Binder design against a TfoX N-terminal domain

A leucine in a target loop, hemmed in by two helices of the binder, is the most distinctive residue of this site. The target is a TfoX N-terminal domain-containing protein from Actinomycetes, and the binder is an 87-residue minibinder. All structures and outcomes here are computed, and none has been checked by experiment.

Target sequence: MDAAAFEDASRTLLKEHPGDERGRMLQSPGLKTSGAFYAFATGNDLVVKLPAARVVELIEAGTGRPCAPRAGRPMRQWVRLTPADAELRLAYPAEAREFVTGLAAW

Starting binder: NEEDEEAFDPDNASPKELKIHVTAAMRALEKRDKDKALVKKIAKEVAELIRKGDKDNLEAAYMKLVRRTGATYKEVRKEARKVKAEQ

Predicted starting complex, target first:
Amino acid sequence: MDAAAFEDASRTLLKEHPGDERGRMLQSPGLKTSGAFYAFATGNDLVVKLPAARVVELIEAGTGRPCAPRAGRPMRQWVRLTPADAELRLAYPAEAREFVTGLAAW
Amino acid sequence: NEEDEEAFDPDNASPKELKIHVTAAMRALEKRDKDKALVKKIAKEVAELIRKGDKDNLEAAYMKLVRRTGATYKEVRKEARKVKAEQ
């Protein structure tokens, strides 16, 4: 997903959620809710925070790829995606936002 | 198994441990990355993330720093021990 596609998705999500903000996760453009990043774009990837079972599901389906430190274990709740269409480029960040919002409730 | 026992696990780390390892990963990036202007921008972002202390943001920062640095987990862990000893 290129920068223009991420910007389009971001504009839509920020309209739907006026309290959310743009941010930079170490120079990568991203979206935050209540100060917590839930999505950012790096290279051609969309990176989102999702429940561990959902991350496993996406990787097993071949839809997502692991996010790992170079020599470390894959992150359990972050996944790299390359959504092919505008609907998916909105749906994944929206799902991530709902997950991150639920974490803040606790 | 040796790597598992020594490896830092950001998913289960306390915010305090995460801050130590993010600091260590940032130092490793400063030593290794040739793009000094970009590194300076990243360092400012890291300092802000550490000050705010949000665990999820620190996890994402740790992952990105280690992937960009090219440093081994052993290098970052050694630096983390130095950071811990300084505080």

Each trial makes its swaps in the current lead, initially the starting binder, and is compared with it.

1. M63Q+L65F alters the binder's third helix, where Met63 rests against target Cys67 and Met75, and Leu65 against target Leu26. Does predicted binding go down? Yes, sharply. No reliable bound structure emerges. Glutamine may be too polar for its sulfur-containing neighbors, or phenylalanine too bulky beside the leucine.

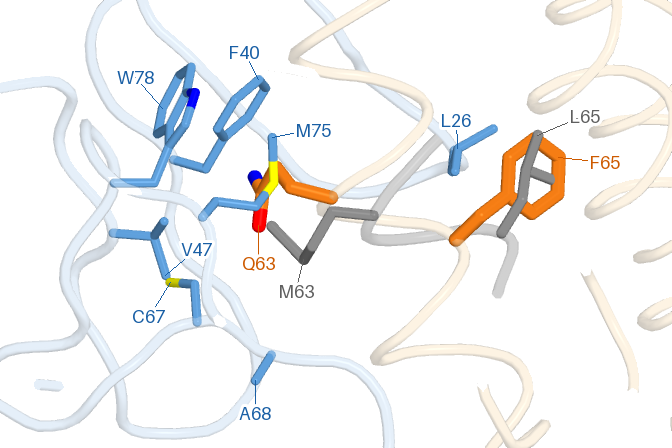
M63Q+L65F near target Leu26, Cys67 and Met75, with old side chains gray, new ones orange and target residues blue. Dashes in these pictures mark polar contacts in a single prediction; a bond that most other predictions lack is treated as absent in the text.

2. L38Y+E59K replaces a second-helix leucine touching target Gln27 and a third-helix glutamate paired with target Lys49. Would you expect a stronger or weaker binder? Weaker, and the model cannot place it with confidence. Turning a salt bridge into a meeting of positive charges is a plausible cause, though the tyrosine may contribute.

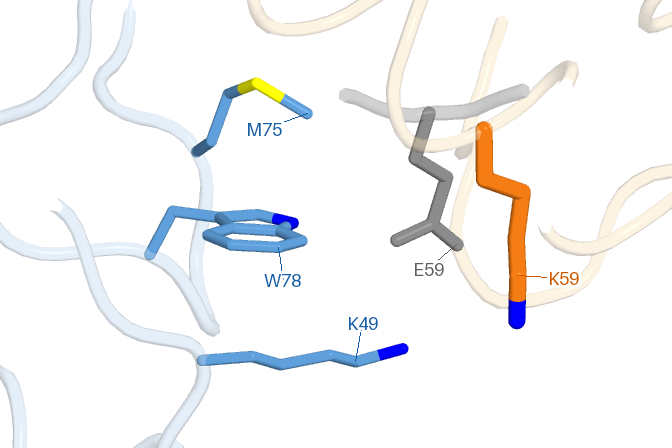
E59K with target Lys49, Met75 and Trp78.

3. M63R+R67H changes binder Met63, against target Cys67 and Met75, and binder Arg67, which lies on target Ala68 and Pro69 and hydrogen-bonds to the Ala68 backbone. Does it bring stronger predicted binding? No, much weaker, with no dependable pose. Arginine at 63 would push a charge into a largely nonpolar patch, although the histidine's effect cannot be separated out.

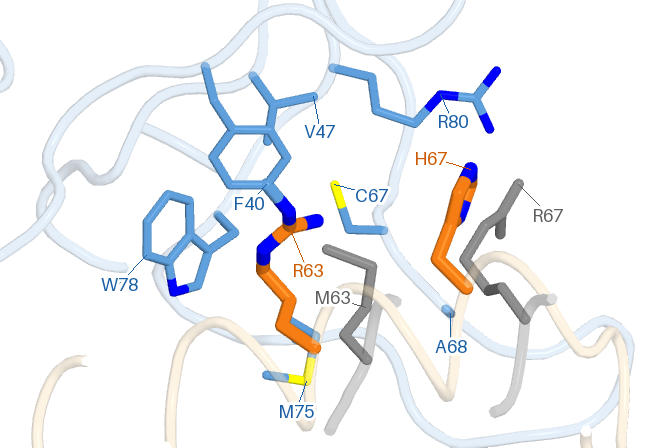
M63R+R67H with target Cys67, Ala68, Met75 and Arg80.

4. P10K+D56Q removes a loop proline resting on target Met75 and a third-helix aspartate that forms a salt bridge with target Lys49. Is it tolerated without loss of predicted affinity? No, affinity falls, and the binder's placement is uncertain. Lysine may be a poor substitute for a rigid, nonpolar ring, or glutamine may fit badly beside the target's lysine.

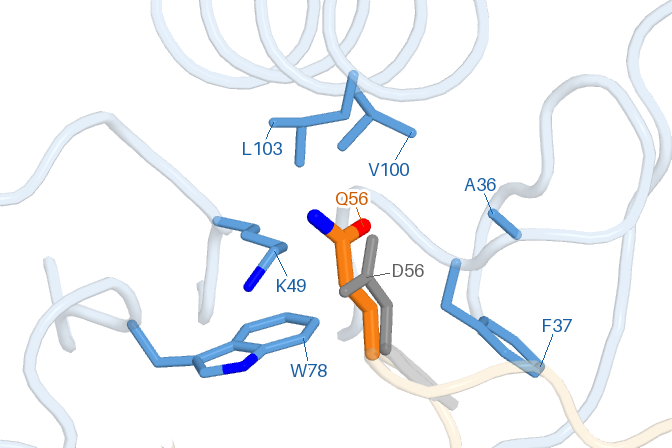
D56Q overlaid on the earlier pose, with target Ala36, Phe37 and Lys49.

5. D54N+M63Y changes a loop aspartate grazing target Ala36 and the helical methionine against target Cys67 and Met75. What would you expect it to do to binding? It probably strengthens it, and this design becomes the current lead. Binder Tyr63 keeps the methionine's partners and adds target Ala68 and Pro69, while binder Arg67 loses its hold on Ala68. Binder Asn54 only brushes target Gly35 and Ala36. The ring's broader coverage is the likelier source of the gain, but neither swap is tested alone.

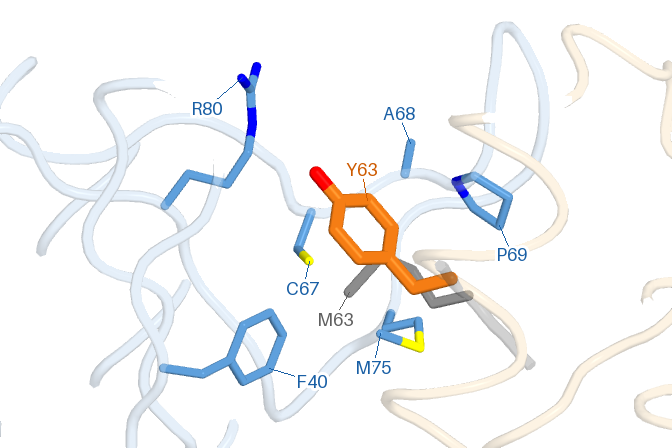
M63Y with target Cys67, Ala68, Pro69 and Met75.

6. K41Y+Y63H replaces binder Lys41, on the second helix against target Gln27, and the tyrosine covering target Cys67, Ala68, Pro69 and Met75. Does predicted binding drop? Yes, steeply, leaving no trustworthy complex. A smaller, more polar ring at 63 may cover this patch poorly, though the added bulk at 41 could also matter.

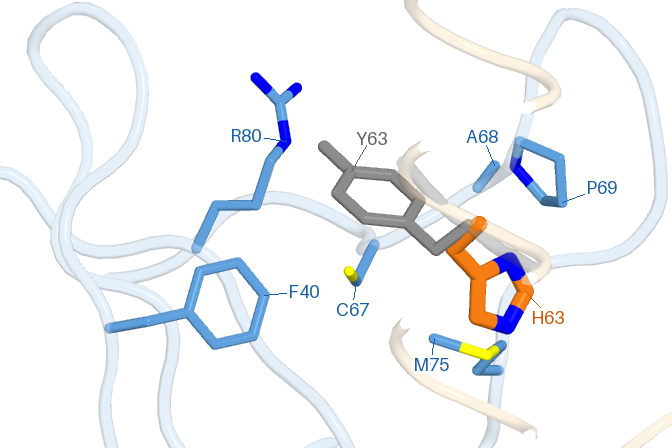
Y63H overlaid on the earlier pose, with target Cys67, Ala68, Pro69 and Met75.

7. N54F+N57I makes two binder asparagines hydrophobic. Asn54 lightly touches target Gly35 and Ala36, while Asn57, on the third helix, sits against target Phe37 and hydrogen-bonds to the backbone of Gly35 and Phe37. Is the modelled binder stronger or weaker? Far weaker, with no settled pose. Isoleucine's side chain cannot make those hydrogen bonds, and phenylalanine may crowd the loop.

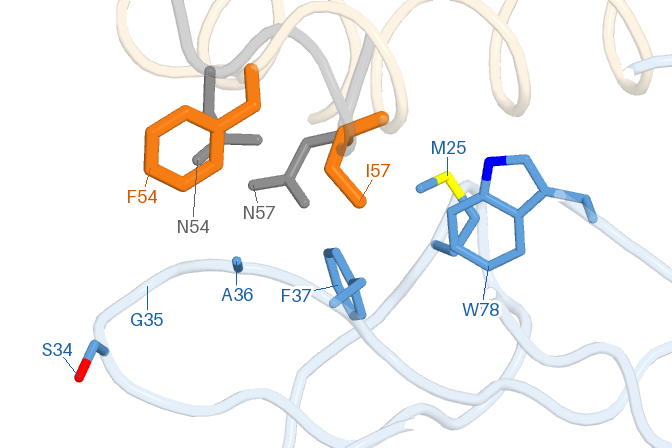
N54F+N57I with target Gly35, Ala36 and Phe37.

8. D56E+K64P+V66A falls entirely in the third helix. Binder Asp56 pairs with target Lys49, and binder Val66 touches target Pro69. Binder Lys64 lies across target Met25, Leu26 and Phe40, hydrogen-bonding to Ser28 and the backbone of Met25 and Leu26. Does stronger predicted binding result? No, it weakens greatly, and no convincing complex forms. Proline is the main suspect, since it would remove that network and distort the helix.

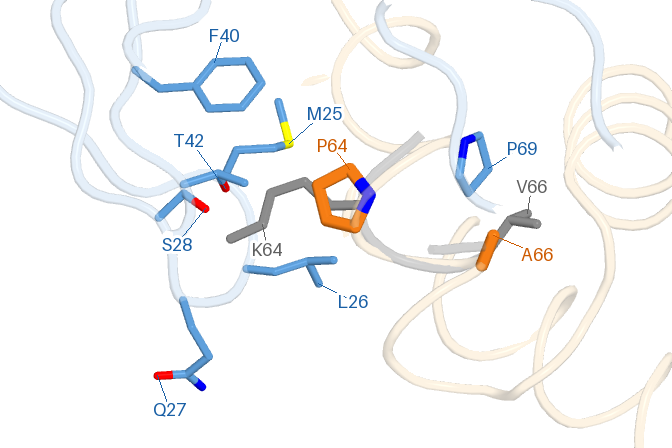
K64P+V66A with target Met25, Leu26, Ser28, Phe40 and Pro69.

9. E45S+T72Y replaces a loop threonine skimming target Arg70 and a second-helix glutamate that hydrogen-bonds to target Gln27 and the backbone of Leu26 and Gln27. Is predicted affinity preserved? No, much is lost, and the docking is unreliable. Serine is probably too short to make the glutamate's bonds, while the tyrosine's part is unknown.

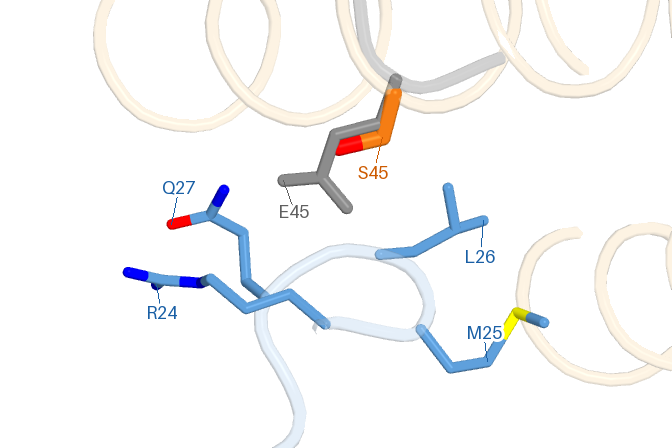
E45S overlaid on the earlier pose, with target Leu26 and Gln27.

10. N54W+A71F enlarges two binder loop residues, Asn54 at the edge of target Gly35 and Ala36, and Ala71 just reaching target Arg70. What should happen to binding? It is predicted to weaken severely, with no clear bound arrangement. Such faint contacts do not explain the loss, though large rings might clash or disturb the binder's loops.

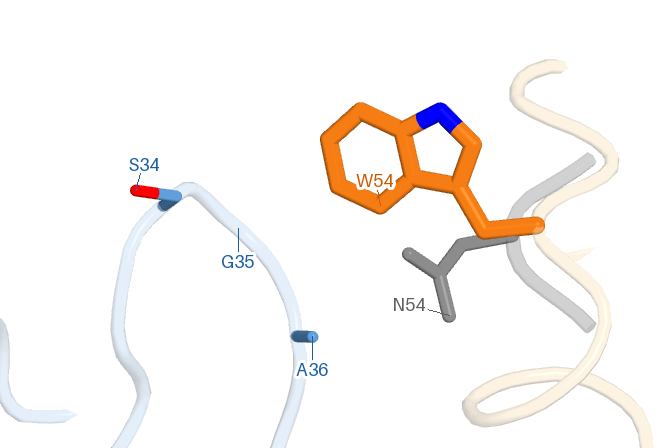
N54W overlaid on the earlier pose, with target Ser34, Gly35 and Ala36.

11. D4Q+F8L+E45L changes Asp4 and Phe8 in the binder's opening loop, the first without a steady partner and the second grazing target Arg73. It also replaces the glutamate bonded to target Leu26 and Gln27. Does computed binding go down? Yes, a long way, and the pose is unresolved. Leucine, like serine, probably cannot stand in for the glutamate's hydrogen bonding, though neither is tested alone.

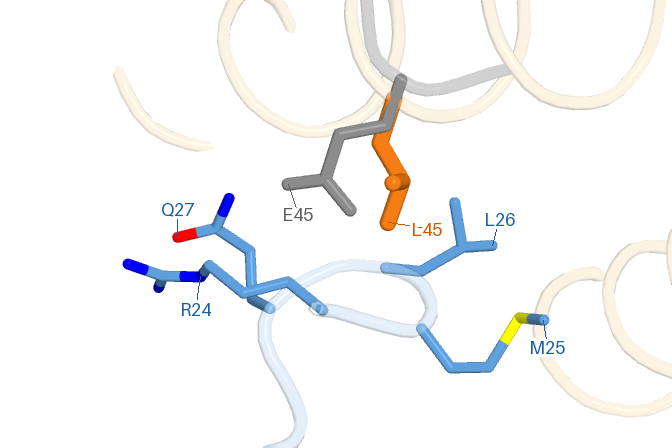
E45L overlaid on the earlier pose, with target Leu26 and Gln27.

12. D11E+N12D also concerns the opening loop. Binder Asp11 touches target Met75 and Arg76, forming a salt bridge and a backbone hydrogen bond with the arginine, which binder Asn12 hardly reaches. Would you predict a stronger or weaker binder? Stronger, and it becomes the current lead. Glu11 keeps the packing and hydrogen-bonds to the backbone of both target Arg76 and Gln77, while Asp12 takes over the salt bridge. The swaps seem to divide the work, the longer acid reaching backbone and the shorter meeting the charge.

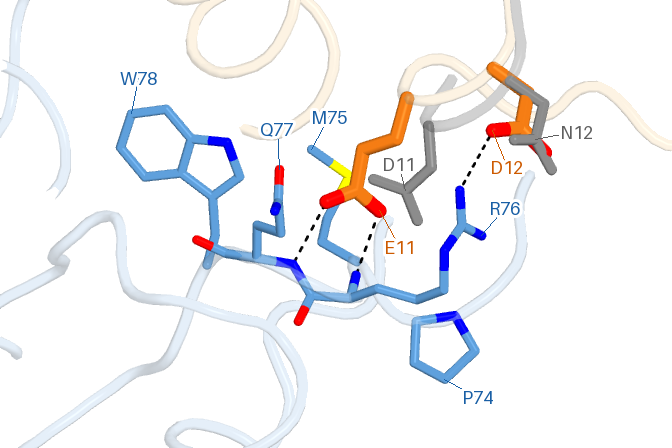
D11E+N12D with target Met75, Arg76 and Gln77.

13. E11V+Y63M replaces the loop glutamate bonded to the backbone of target Arg76 and Gln77, and the tyrosine now lying on target Cys67, Ala68 and Pro69. Does it improve predicted binding? No, binding weakens greatly. Binder Val11 merely rests on Arg76. Binder Met63 touches target Cys67, Pro69 and Met75 but misses Ala68, and binder Glu59 loses a hydrogen bond to target Trp78. Since methionine served in the starting design, the vanished bonds at 11 may matter more.

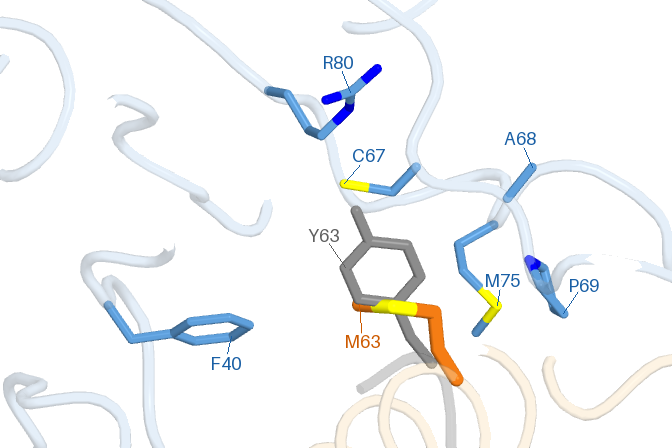
Y63M with target Cys67, Ala68, Pro69 and Met75.

14. A60N+L65I+A71P changes binder Ala60, on the third helix among target Met25, Phe40 and Trp78, binder Leu65 against target Leu26, and a loop alanine skimming target Arg70 and Ala71. Is it tolerated without loss of predicted affinity? No, the loss is large, and no credible pose remains. Asparagine may be too big and polar for the alanine's hydrophobic niche, though the other swaps could also strain the fold.

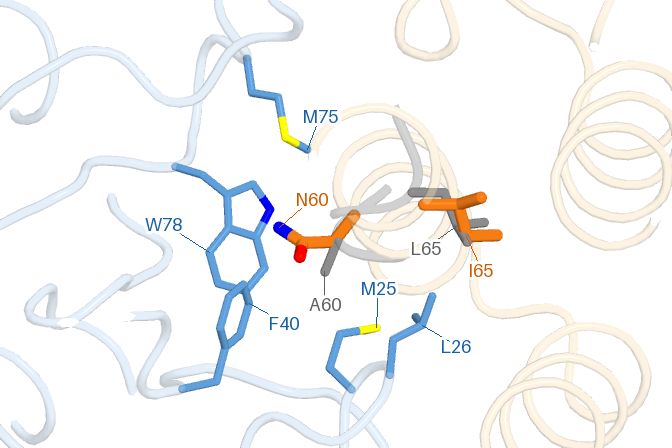
A60N+L65I with target Met25, Leu26, Phe40 and Trp78.

15. D9E+N57L lengthens a loop aspartate paired with target Arg76 and replaces the asparagine bonded to the backbone of target Gly35 and Phe37. What is the expected effect on binding? A large drop, with the binder's position left in doubt. Glutamate keeps the charge, so suspicion falls on leucine, which has asparagine's shape but no polar amide.

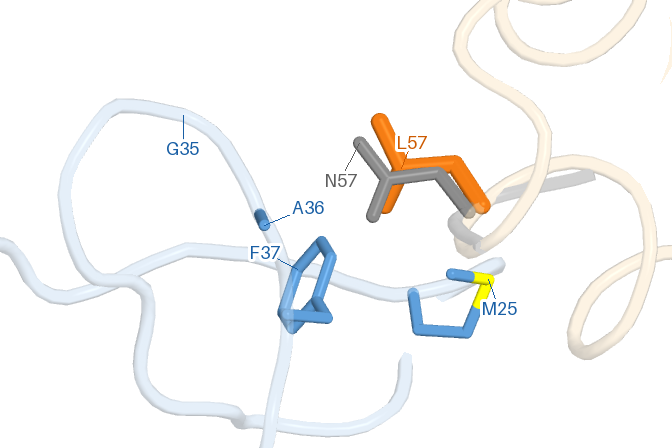
N57L with target Met25, Gly35, Ala36 and Phe37.

16. D9Q+D56N+R67K neutralizes the binder aspartates paired with target Arg76 and Lys49, respectively, and shortens a binder arginine near target Arg80. Does predicted binding go down? No, it goes up, making this the current lead. Binder Gln9 rests on Arg76. Binder Asn56 touches target Ala36 and Lys49 and hydrogen-bonds to Lys49 and the Phe37 backbone. Binder Lys67 still faces a like charge, and binder Tyr62 leaves target Pro69. The short amide's new bonds may outweigh the lost salt bridges, but the three swaps share the credit.

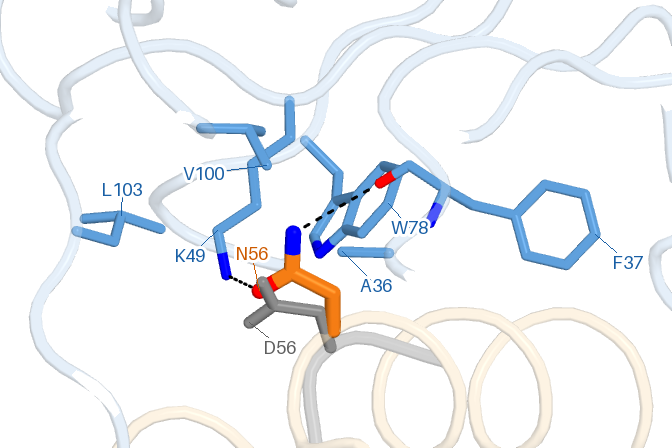
D56N with target Ala36, Phe37 and Lys49.

17. D12P+N57L replaces the loop aspartate paired with target Arg76 and the helical asparagine holding the backbone of target Gly35 and Phe37. Is the predicted binder stronger or weaker? Much weaker, with no firm placement. Both swaps remove polar links, and another loss with a hydrophobic residue at 57 suggests that the amide matters.

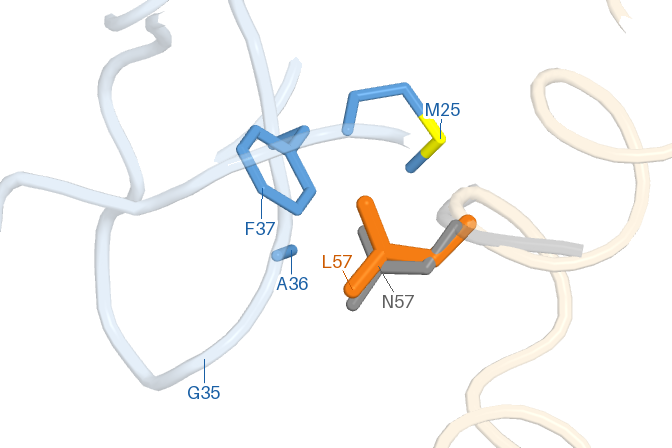
N57L overlaid on the earlier pose, with target Gly35, Ala36 and Phe37.

The best design comes from trial 16 and carries D9Q+D11E+N12D+D54N+D56N+M63Y+R67K. Its interface is modelled with confidence, and its predicted binding is far better than the starting binder's.

Final binder: NEEDEEAFQPEDASPKELKIHVTAAMRALEKRDKDKALVKKIAKEVAELIRKGNKNNLEAAYYKLVKRTGATYKEVRKEARKVKAEQ

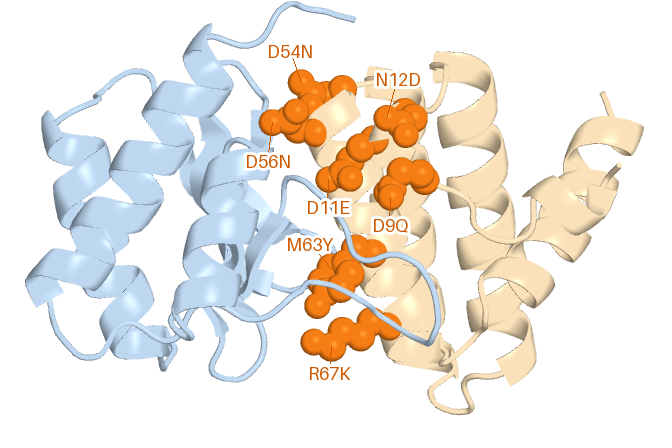
The final complex, with the target pale blue, the binder pale orange and side chains that differ from the start as orange spheres.

Because swaps always come in groups, lessons about single positions are inferences. The predictions favor hydrophobic packing edged by hydrogen bonds to the target's backbone. Binder Ile42, Val46 and Leu65 surround target Leu26, with binder Glu45 and Lys64 bonding to that loop. Small Ala60 fits among target Met25, Phe40 and Trp78, and Tyr63 covers target Cys67 and Ala68. Binder Pro15, Leu18, Lys55 and Leu58 meet target Trp106, though no trial probes them.

Short amides at binder positions 56 and 57 suit the backbone around target Phe37, with Glu59 pairing with target Lys49. In the opening loop, the predictions favor Pro10 against target Met75, Glu11 reaching the backbone of target Arg76 and Gln77, and Asp12 meeting the arginine's charge. They disfavor hydrophobic residues at 11, 45 and 57, serine at 45, large rings at 54, positive charge at 59, asparagine at 60, proline at 64, and glutamine, arginine or histidine at 63.